# Reading a nanobody interface, one side chain at a time

The target is a possible ABC transporter ATP-binding protein, or one domain of it.

Target sequence: MGNQQTIKNPVVKLENVSKFYGQGNLLVKALDKINLEVNKGDYLAVMGASGSGKSTAMNILGCLDRPTHGSYLLNGLQVEELNDDALADLRNQELGFVFQQFHLLQDATALENVLLPMIYAGIPQSAREELAKQALEKVGLMERMQNYPNQLSGGQQQRVAIARAIINQPSLLLADEPTGALDSSTTEDVLNLFDELHKQGITLVLVTHEDEVAKRAQKVAKFKDGKIIEIS

Starting nanobody, numbered sequentially along the chain: EVQLVESGGGLVQAGGSLRLSCAASGFTFSNAALDWYRQAPGKQRVVVASIGPKRIIYYSNSVKGRFTISRDNAKNTVYLQMNSLKPEDTAVYYCAAIDEPEPGIYGLYWGQGTQVTVSS

This is the structural model for those sequences.
């Protein structure tokens, strides 16, 4: 009874995932039979040179594209079987995104920027402000919640973007070069924030080309020529 | 370049009805969430109804059962049918659109508002 398999509950499970672009002589195997598992609470870094497949992998993980072959389970749902509408719903419900460019609305305060995913998702107004304040508290910006982006440092703007990304309590936080536009001291501050969120149980996948950033993760997946060549 | 234009406001007696319209341009309407807010004199702007791109609908408790939000994606228009109006519904009503043109990247746009006045 109940012993057929230990119930593994990975947030991400990629099995023999391939991604091909083009046809005939122009065929590109951007990913070639990759395998990857990310469990709840994991902190994974993804590394690789230009053309290694890391960006294609990020697009697959982010549900911005689907595998050509293989299987992707995101929080138990088969991504490759979803139509475009279902894929967008899954992305909205299960994924938070942090980018190198902050993408904050310049005419909105930090609080208003953090509210946007909840407004889009249709969360009742009575809950929005309290949840947004809690998210801003998690990133240490309660005292700046009424500030506009031009009144915030780059590190503070990235903290707002992180708060926005976690407000809907995603199963997976995806960060694409999140410190690439920051100086070294500000990079350290943002990475300390990711460490803290991870300690709180956030599942995090971070794409970087910087060894100093990747060292913060529990695991590092190295991509080359469309394959994962090492997980350390 | 993004425009939201509300219409349909006016003066109405208590118990009456009005239908507000908001015509939108400059973004992909079918992918946007659309809200109606209202702001009574001296009060904060508050949401009264929302309709998402998948037509998930929210109403505030003060208007639930009396107001109906709908959208016509072919006309890029969102509507608010307001029935059984009360003097407490007197406010400037604003249309707002929230789009997500790329995952995790949002835009927020406001109309100029239309006055609704409900007399006793």
């Amino acid at each position: 009874m109940g012993n057929q398999q230990t119930i593994k509950n990975p947030v991400v499970k990629l099995e023999n995932v391939s991604k091909f672009y083009g046809q005939g002589n122009l065929l590109v195997k951007a990913l070639d039979k990759i395998n990857l598992e990310v469990n709840k609470g994991d902190y994974l870094a993804v590394m690789g040179a230009s053309g290694s497949g890391k960006s294609t992998a990020m697009n697959i993980l982010g549900c911005l594209d689907r595998p050509t072959h293989g299987s992707y389970l995101l929080n138990g749902l088969q991504v490759e079987e979803l139509n475009d509408d279902a894929l967008a719903d899954l992305r909205n419900q299960e994924l938070g995104f942090v980018f190198q460019q902050f993408h904050l609305l310049q005419d909105a305060t930090a609080l208003e920027n953090v509210l946007l995913p909840m407004i889009y998702a249709g969360i009742p107004q009575s809950a929005r402000e309290e949840l947004a304040k809690q998210a801003l508290e998690k990133v240490g910006l309660m005292e700046r919640m009424q500030n506009y982006p031009n009144q915030l440092s780059g590190g503070q703007q990235q903290r707002v973007a992180i708060a926005r990304a976690i407000i809907n309590q995603p199963s997976l936080l995806l960060a694409d070069e999140p410190t690439g536009a920051l100086d070294s001291s500000t990079t350290e501050d943002v990475l300390n924030l990711f460490d803290e969120l991870h300690k709180q149980g956030i599942t995090l996948v971070l794409v970087t080309h910087e060894d100093e950033v990747a060292k913060r993760a529990q695991k590092v997946a190295k991509f080359k020529d469309g394959k994962i060549i090492e997980i350390s | 370049e993004v425009q939201l234009v509300e219409s349909g406001g006016g003066l109405v007696q208590a118990g009456g009805s009005l239908r507000l319209s908001c015509a939108a341009s400059g973004f992909t309407f079918s992918n946007a969430a659309l809200d109606w807010y209202r702001q009574a004199p001296g009060k904060q702007r508050v949401v009264v109804a929302s309709i998402g791109p998948k037509r998930i609908i929210y109403y505030s408790n003060s208007v639930k059962g009396r107001f109906t939000i709908s959208r016509d994606n072919a006309k890029n228009t969102v509507y608010l049918q307001m029935n059984s109006l009360k003097p407490e519904d007197t406010a400037v009503y604003y249309c707002a659109a929230i789009d997500e043109p790329e995952p995790g990247i949002y835009g927020l746009y406001w109309g100029q508002g239309t006055q609704v006045t409900v007399s006793s």

Binding has not been measured here, and every structure and outcome below is a computed prediction.

## CDR1 and CDR2

Q: The binder's N31, in CDR1, hydrogen bonds through its backbone to target Y120. What does N31->V do?

A: It is predicted to be harmful, so the starting design stays. The nanobody can no longer be placed reliably on the target, which leaves no contacts to interpret. Valine branches close to the backbone and may disturb the loop's shape.

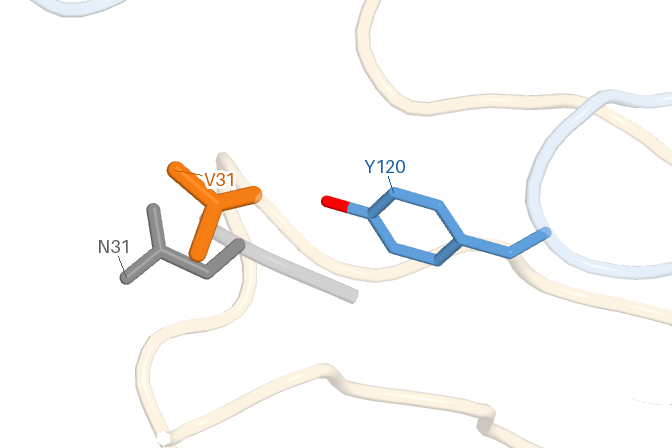
N31->V near target Y120, with the old side chain in gray, the new one in orange and the target in blue. In every panel, a dashed line is a polar contact in that particular model; the discussion ignores those that don't recur across predictions.

Q: In CDR2, the binder's Y58 rests against target P124. How does Y58->W fare?

A: The mutation is predicted to be harmless, but it brings no gain and is not kept. Tryptophan covers target Q125 as well as P124, and that extra reach apparently adds little.

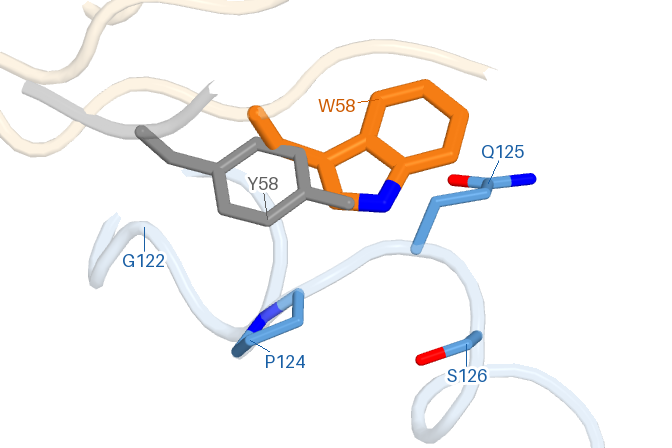
Y58->W with target G122, P124, Q125 and S126.

Q: The binder's G52, also in CDR2, has no consistent contact with the target. What happens with G52->N?

A: This variant is expected to be a stronger binder and becomes the best design so far. Asparagine brushes target Y120, A121 and G122, where a helix gives way to a loop. Such light contacts explain little alone, though replacing a flexible glycine may also steady CDR2.

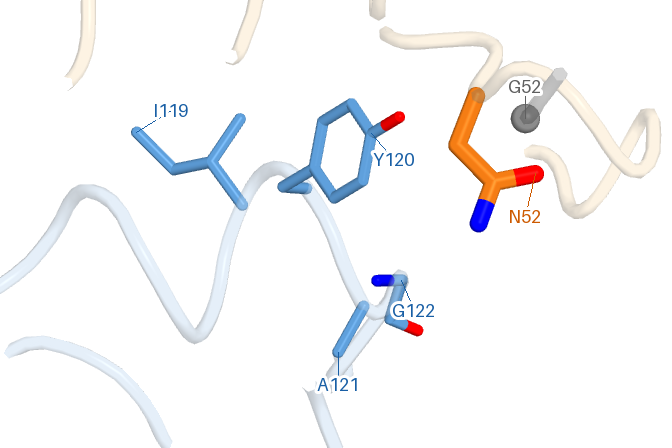
G52->N beside target I119, Y120, A121 and G122.

## Along CDR3

Q: The binder's I98 leans on I119 in a target helix. Does I98->L matter?

A: It is predicted to be harmless, and I98 stays. Leucine meets target L116, I119 and Y120 and forms a backbone hydrogen bond to Y120, while the binder's N31 loses its own bond to that residue. The gains and the loss may cancel.

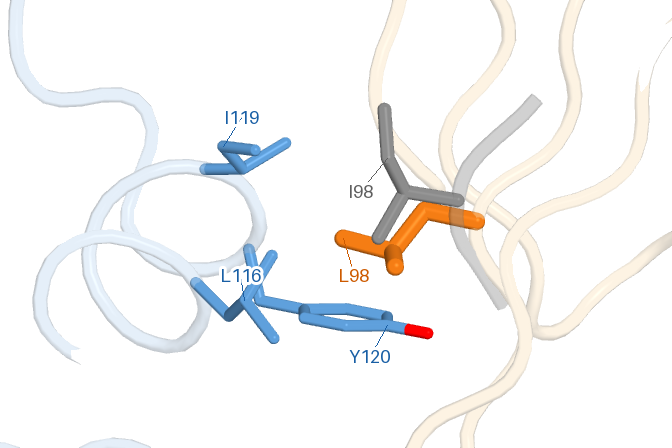
I98->L with target L116, I119 and Y120.

Q: The binder's L108 lies against L105 in a target loop. What about L108->I?

A: Binding is expected to be neither stronger nor weaker, so L108 remains. Isoleucine touches the same target leucine, suggesting that this hydrophobic contact accepts either shape.

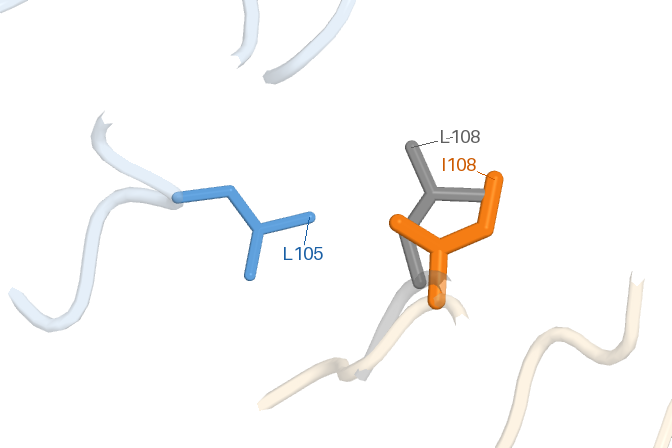
L108->I next to target L105.

Q: The binder's Y106 sits among target L116, P117, Y120 and R164. What follows from Y106->R?

A: The variant is expected to be a weaker binder and is set aside. Its position on the target becomes uncertain. Arginine plausibly fits poorly because it brings a positive charge to a largely hydrophobic patch that already borders target R164.

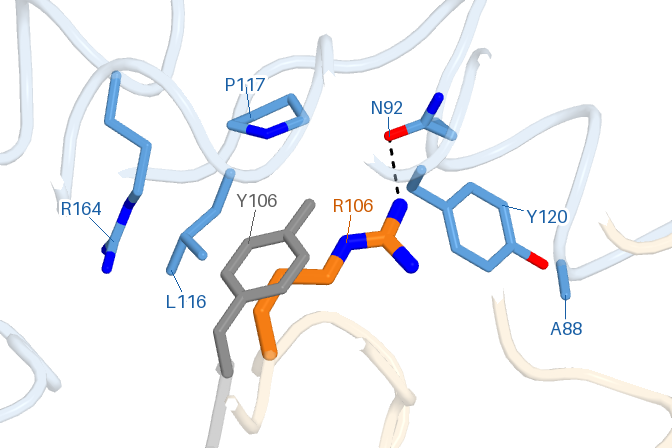
Y106->R among target L116, P117, Y120 and R164.

## Around target Y120

Q: The binder's N31 still makes its backbone hydrogen bond to target Y120. How does N31->K compare?

A: Lysine is predicted to be harmless, and the best design so far is unchanged. It only grazes target D84, D85 and Y120. Its charge complements the two aspartates, but the contact is probably too loose to bring a net gain.

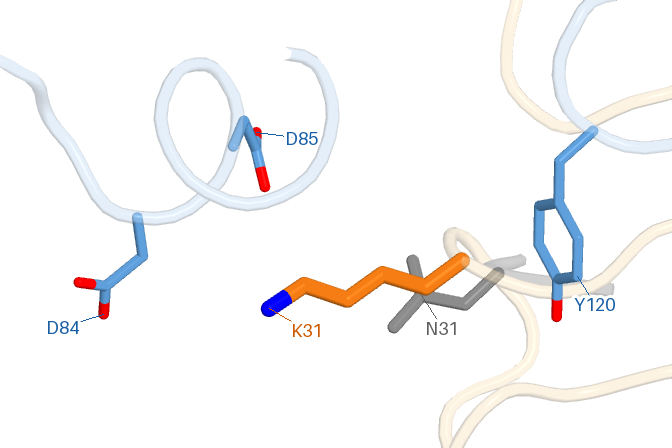
N31->K near target D84, D85 and Y120.

Q: What does N31->R do at that same contact with target Y120?

A: This mutation is also predicted to be harmless and is not carried forward. Arginine preserves the backbone hydrogen bond, an interaction that needs no particular side chain as long as the loop holds its shape.

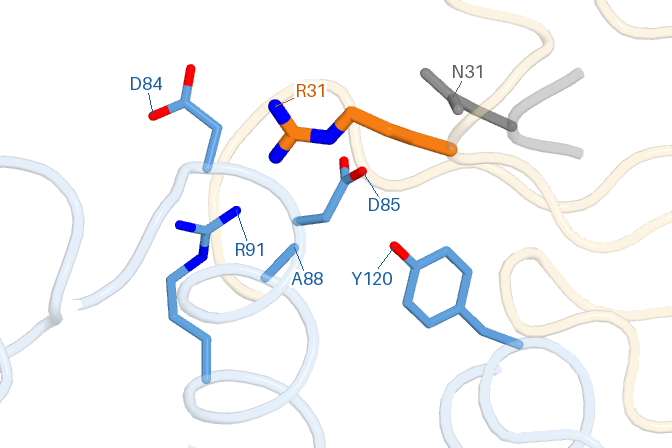
N31->R with target D84, D85, A88, R91 and Y120.

Q: In CDR3, the binder's E100 presses against target Y120. What is the effect of E100->L?

A: The result is expected to be a much stronger binder, and it becomes the best design so far. Leucine keeps the contact with target Y120, and the binder's N52 gains a hydrogen bond to that residue's backbone. Burying a charged glutamate costs favorable interactions with water, so leucine is probably the better partner for the aromatic ring.

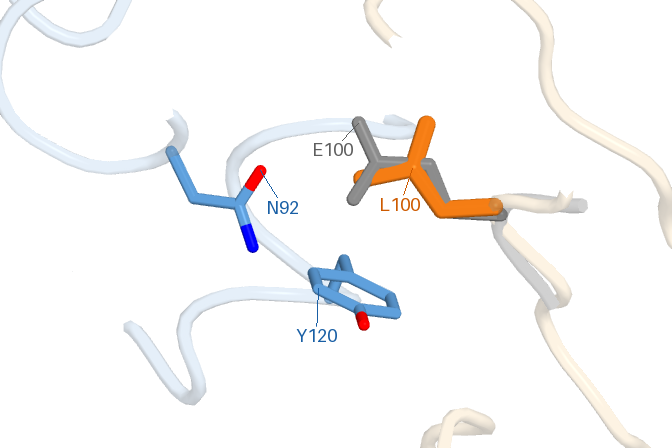
E100->L beside target N92 and Y120.

Q: With L100 in place, the binder's N31 retains its backbone bond to target Y120. How does N31->I turn out?

A: It is predicted to be very harmful, so N31 stays. The hydrogen bond survives, and the contacts do not explain the loss. Isoleucine and valine both branch at the beta carbon, unlike asparagine, lysine and arginine, which hints that CDR1 tolerates this shape poorly.

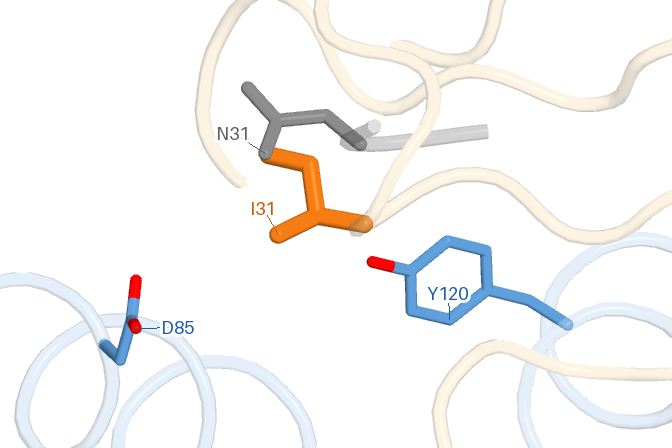
N31->I near target D85 and Y120.

## The middle of CDR3

Q: The binder's P103 nestles against target L64, R91 and F97. What comes of P103->K?

A: A weaker binder is expected, and P103 is retained. Lysine only skims target L64 and F99. Elsewhere, binder L100 gains contacts with target R91 and N92, while binder Y106 hydrogen bonds to target N92 but loses R164. These additions apparently cannot make up for proline's compact fit and its restraint on the loop.

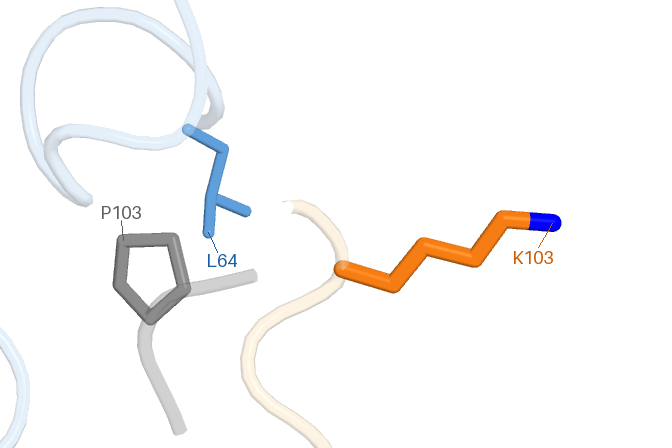
P103->K near target L64, with the old binder overlaid on the new pose.

Q: In the best design so far, the binder's Y106 contacts target L116, P117, Y120 and R164. What does Y106->L change?

A: The mutation is predicted to be very harmful and is dropped. No dependable arrangement of the complex emerges. Since both leucine and arginine fall short, the site probably needs tyrosine's broad, flat ring, although neither trial separates the ring's role from the hydroxyl's.

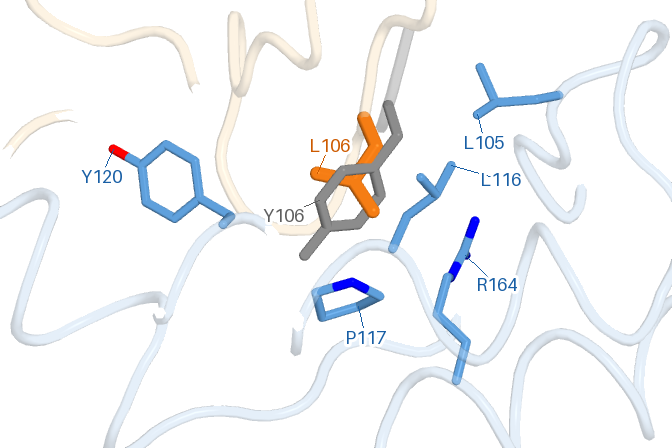
Y106->L among target L105, L116, P117, Y120 and R164.

## The target loops at P124 and H103

Q: The binder's Y58 now lies against target Q125. What happens with Y58->N?

A: It is predicted to be helpful and joins the best design so far. Asparagine touches target P124 and hydrogen bonds to the backbone of target G122. Given that tryptophan makes no difference earlier, this loop seems to reward a well-placed polar group more than aromatic bulk. The binder's I98 also gains a contact with target L116, which may contribute.

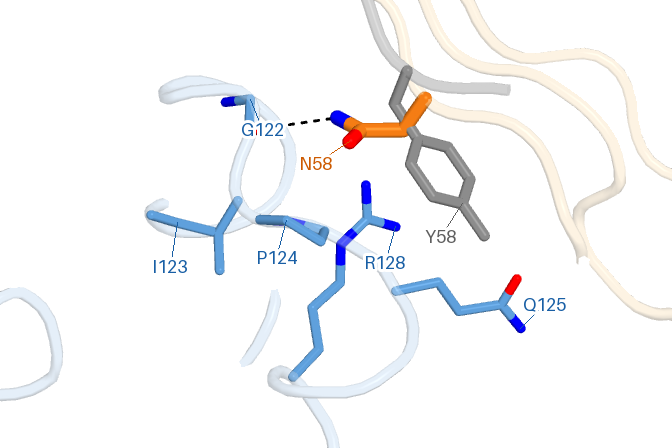
Y58->N with target G122, I123, P124, Q125 and R128.

Q: In CDR3, the binder's I105 fits against target F99 and H103. How does I105->D fare?

A: This variant is expected to be a much weaker binder, so I105 stays. Aspartate keeps target H103 but loses F99, while the binder's G104 gains a backbone hydrogen bond to target R164. That bond probably cannot repay the cost of replacing hydrophobic contact with a charge beside a phenylalanine.

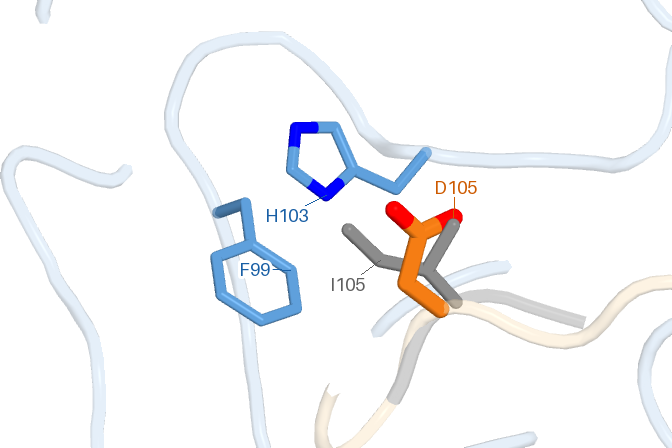
I105->D beside target F99 and H103.

## The whole interface

The best design overall carries G52->N, E100->L and Y58->N. Its interface is modelled with confidence, and it is expected to be a much stronger binder than the start.

Final sequence: EVQLVESGGGLVQAGGSLRLSCAASGFTFSNAALDWYRQAPGKQRVVVASINPKRIINYSNSVKGRFTISRDNAKNTVYLQMNSLKPEDTAVYYCAAIDLPEPGIYGLYWGQGTQVTVSS

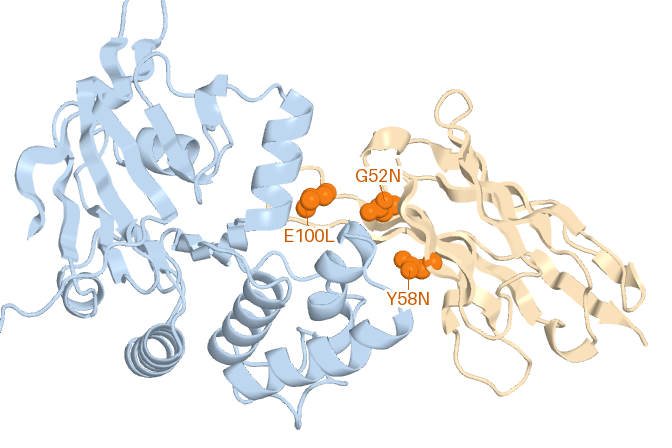
The final complex, with the target in pale blue, the binder in pale orange and the side chains that differ from the start as orange spheres.

The predictions favor a hydrophobic CDR3 against the target helix that carries L116, I119 and Y120. On the binder, that means leucine over glutamate at 100, tyrosine at 106, and either isoleucine or leucine at 98. The binder's P103 and I105 extend this surface to target F97 and F99, and either leucine or isoleucine at 108 covers target L105.

In CDR2, they favor short polar side chains: binder N52 hydrogen bonds to the backbone of target Y120 and A121, and binder N58 to that of target G122. The binder's K54 forms a modelled salt bridge with target D89, though no trial tests its value.

The predictions argue against beta-branched residues at binder position 31, charged replacements for P103 or I105, and giving up the tyrosine at 106. They also caution against chasing extra contacts, since several variants gain new ones without any predicted benefit.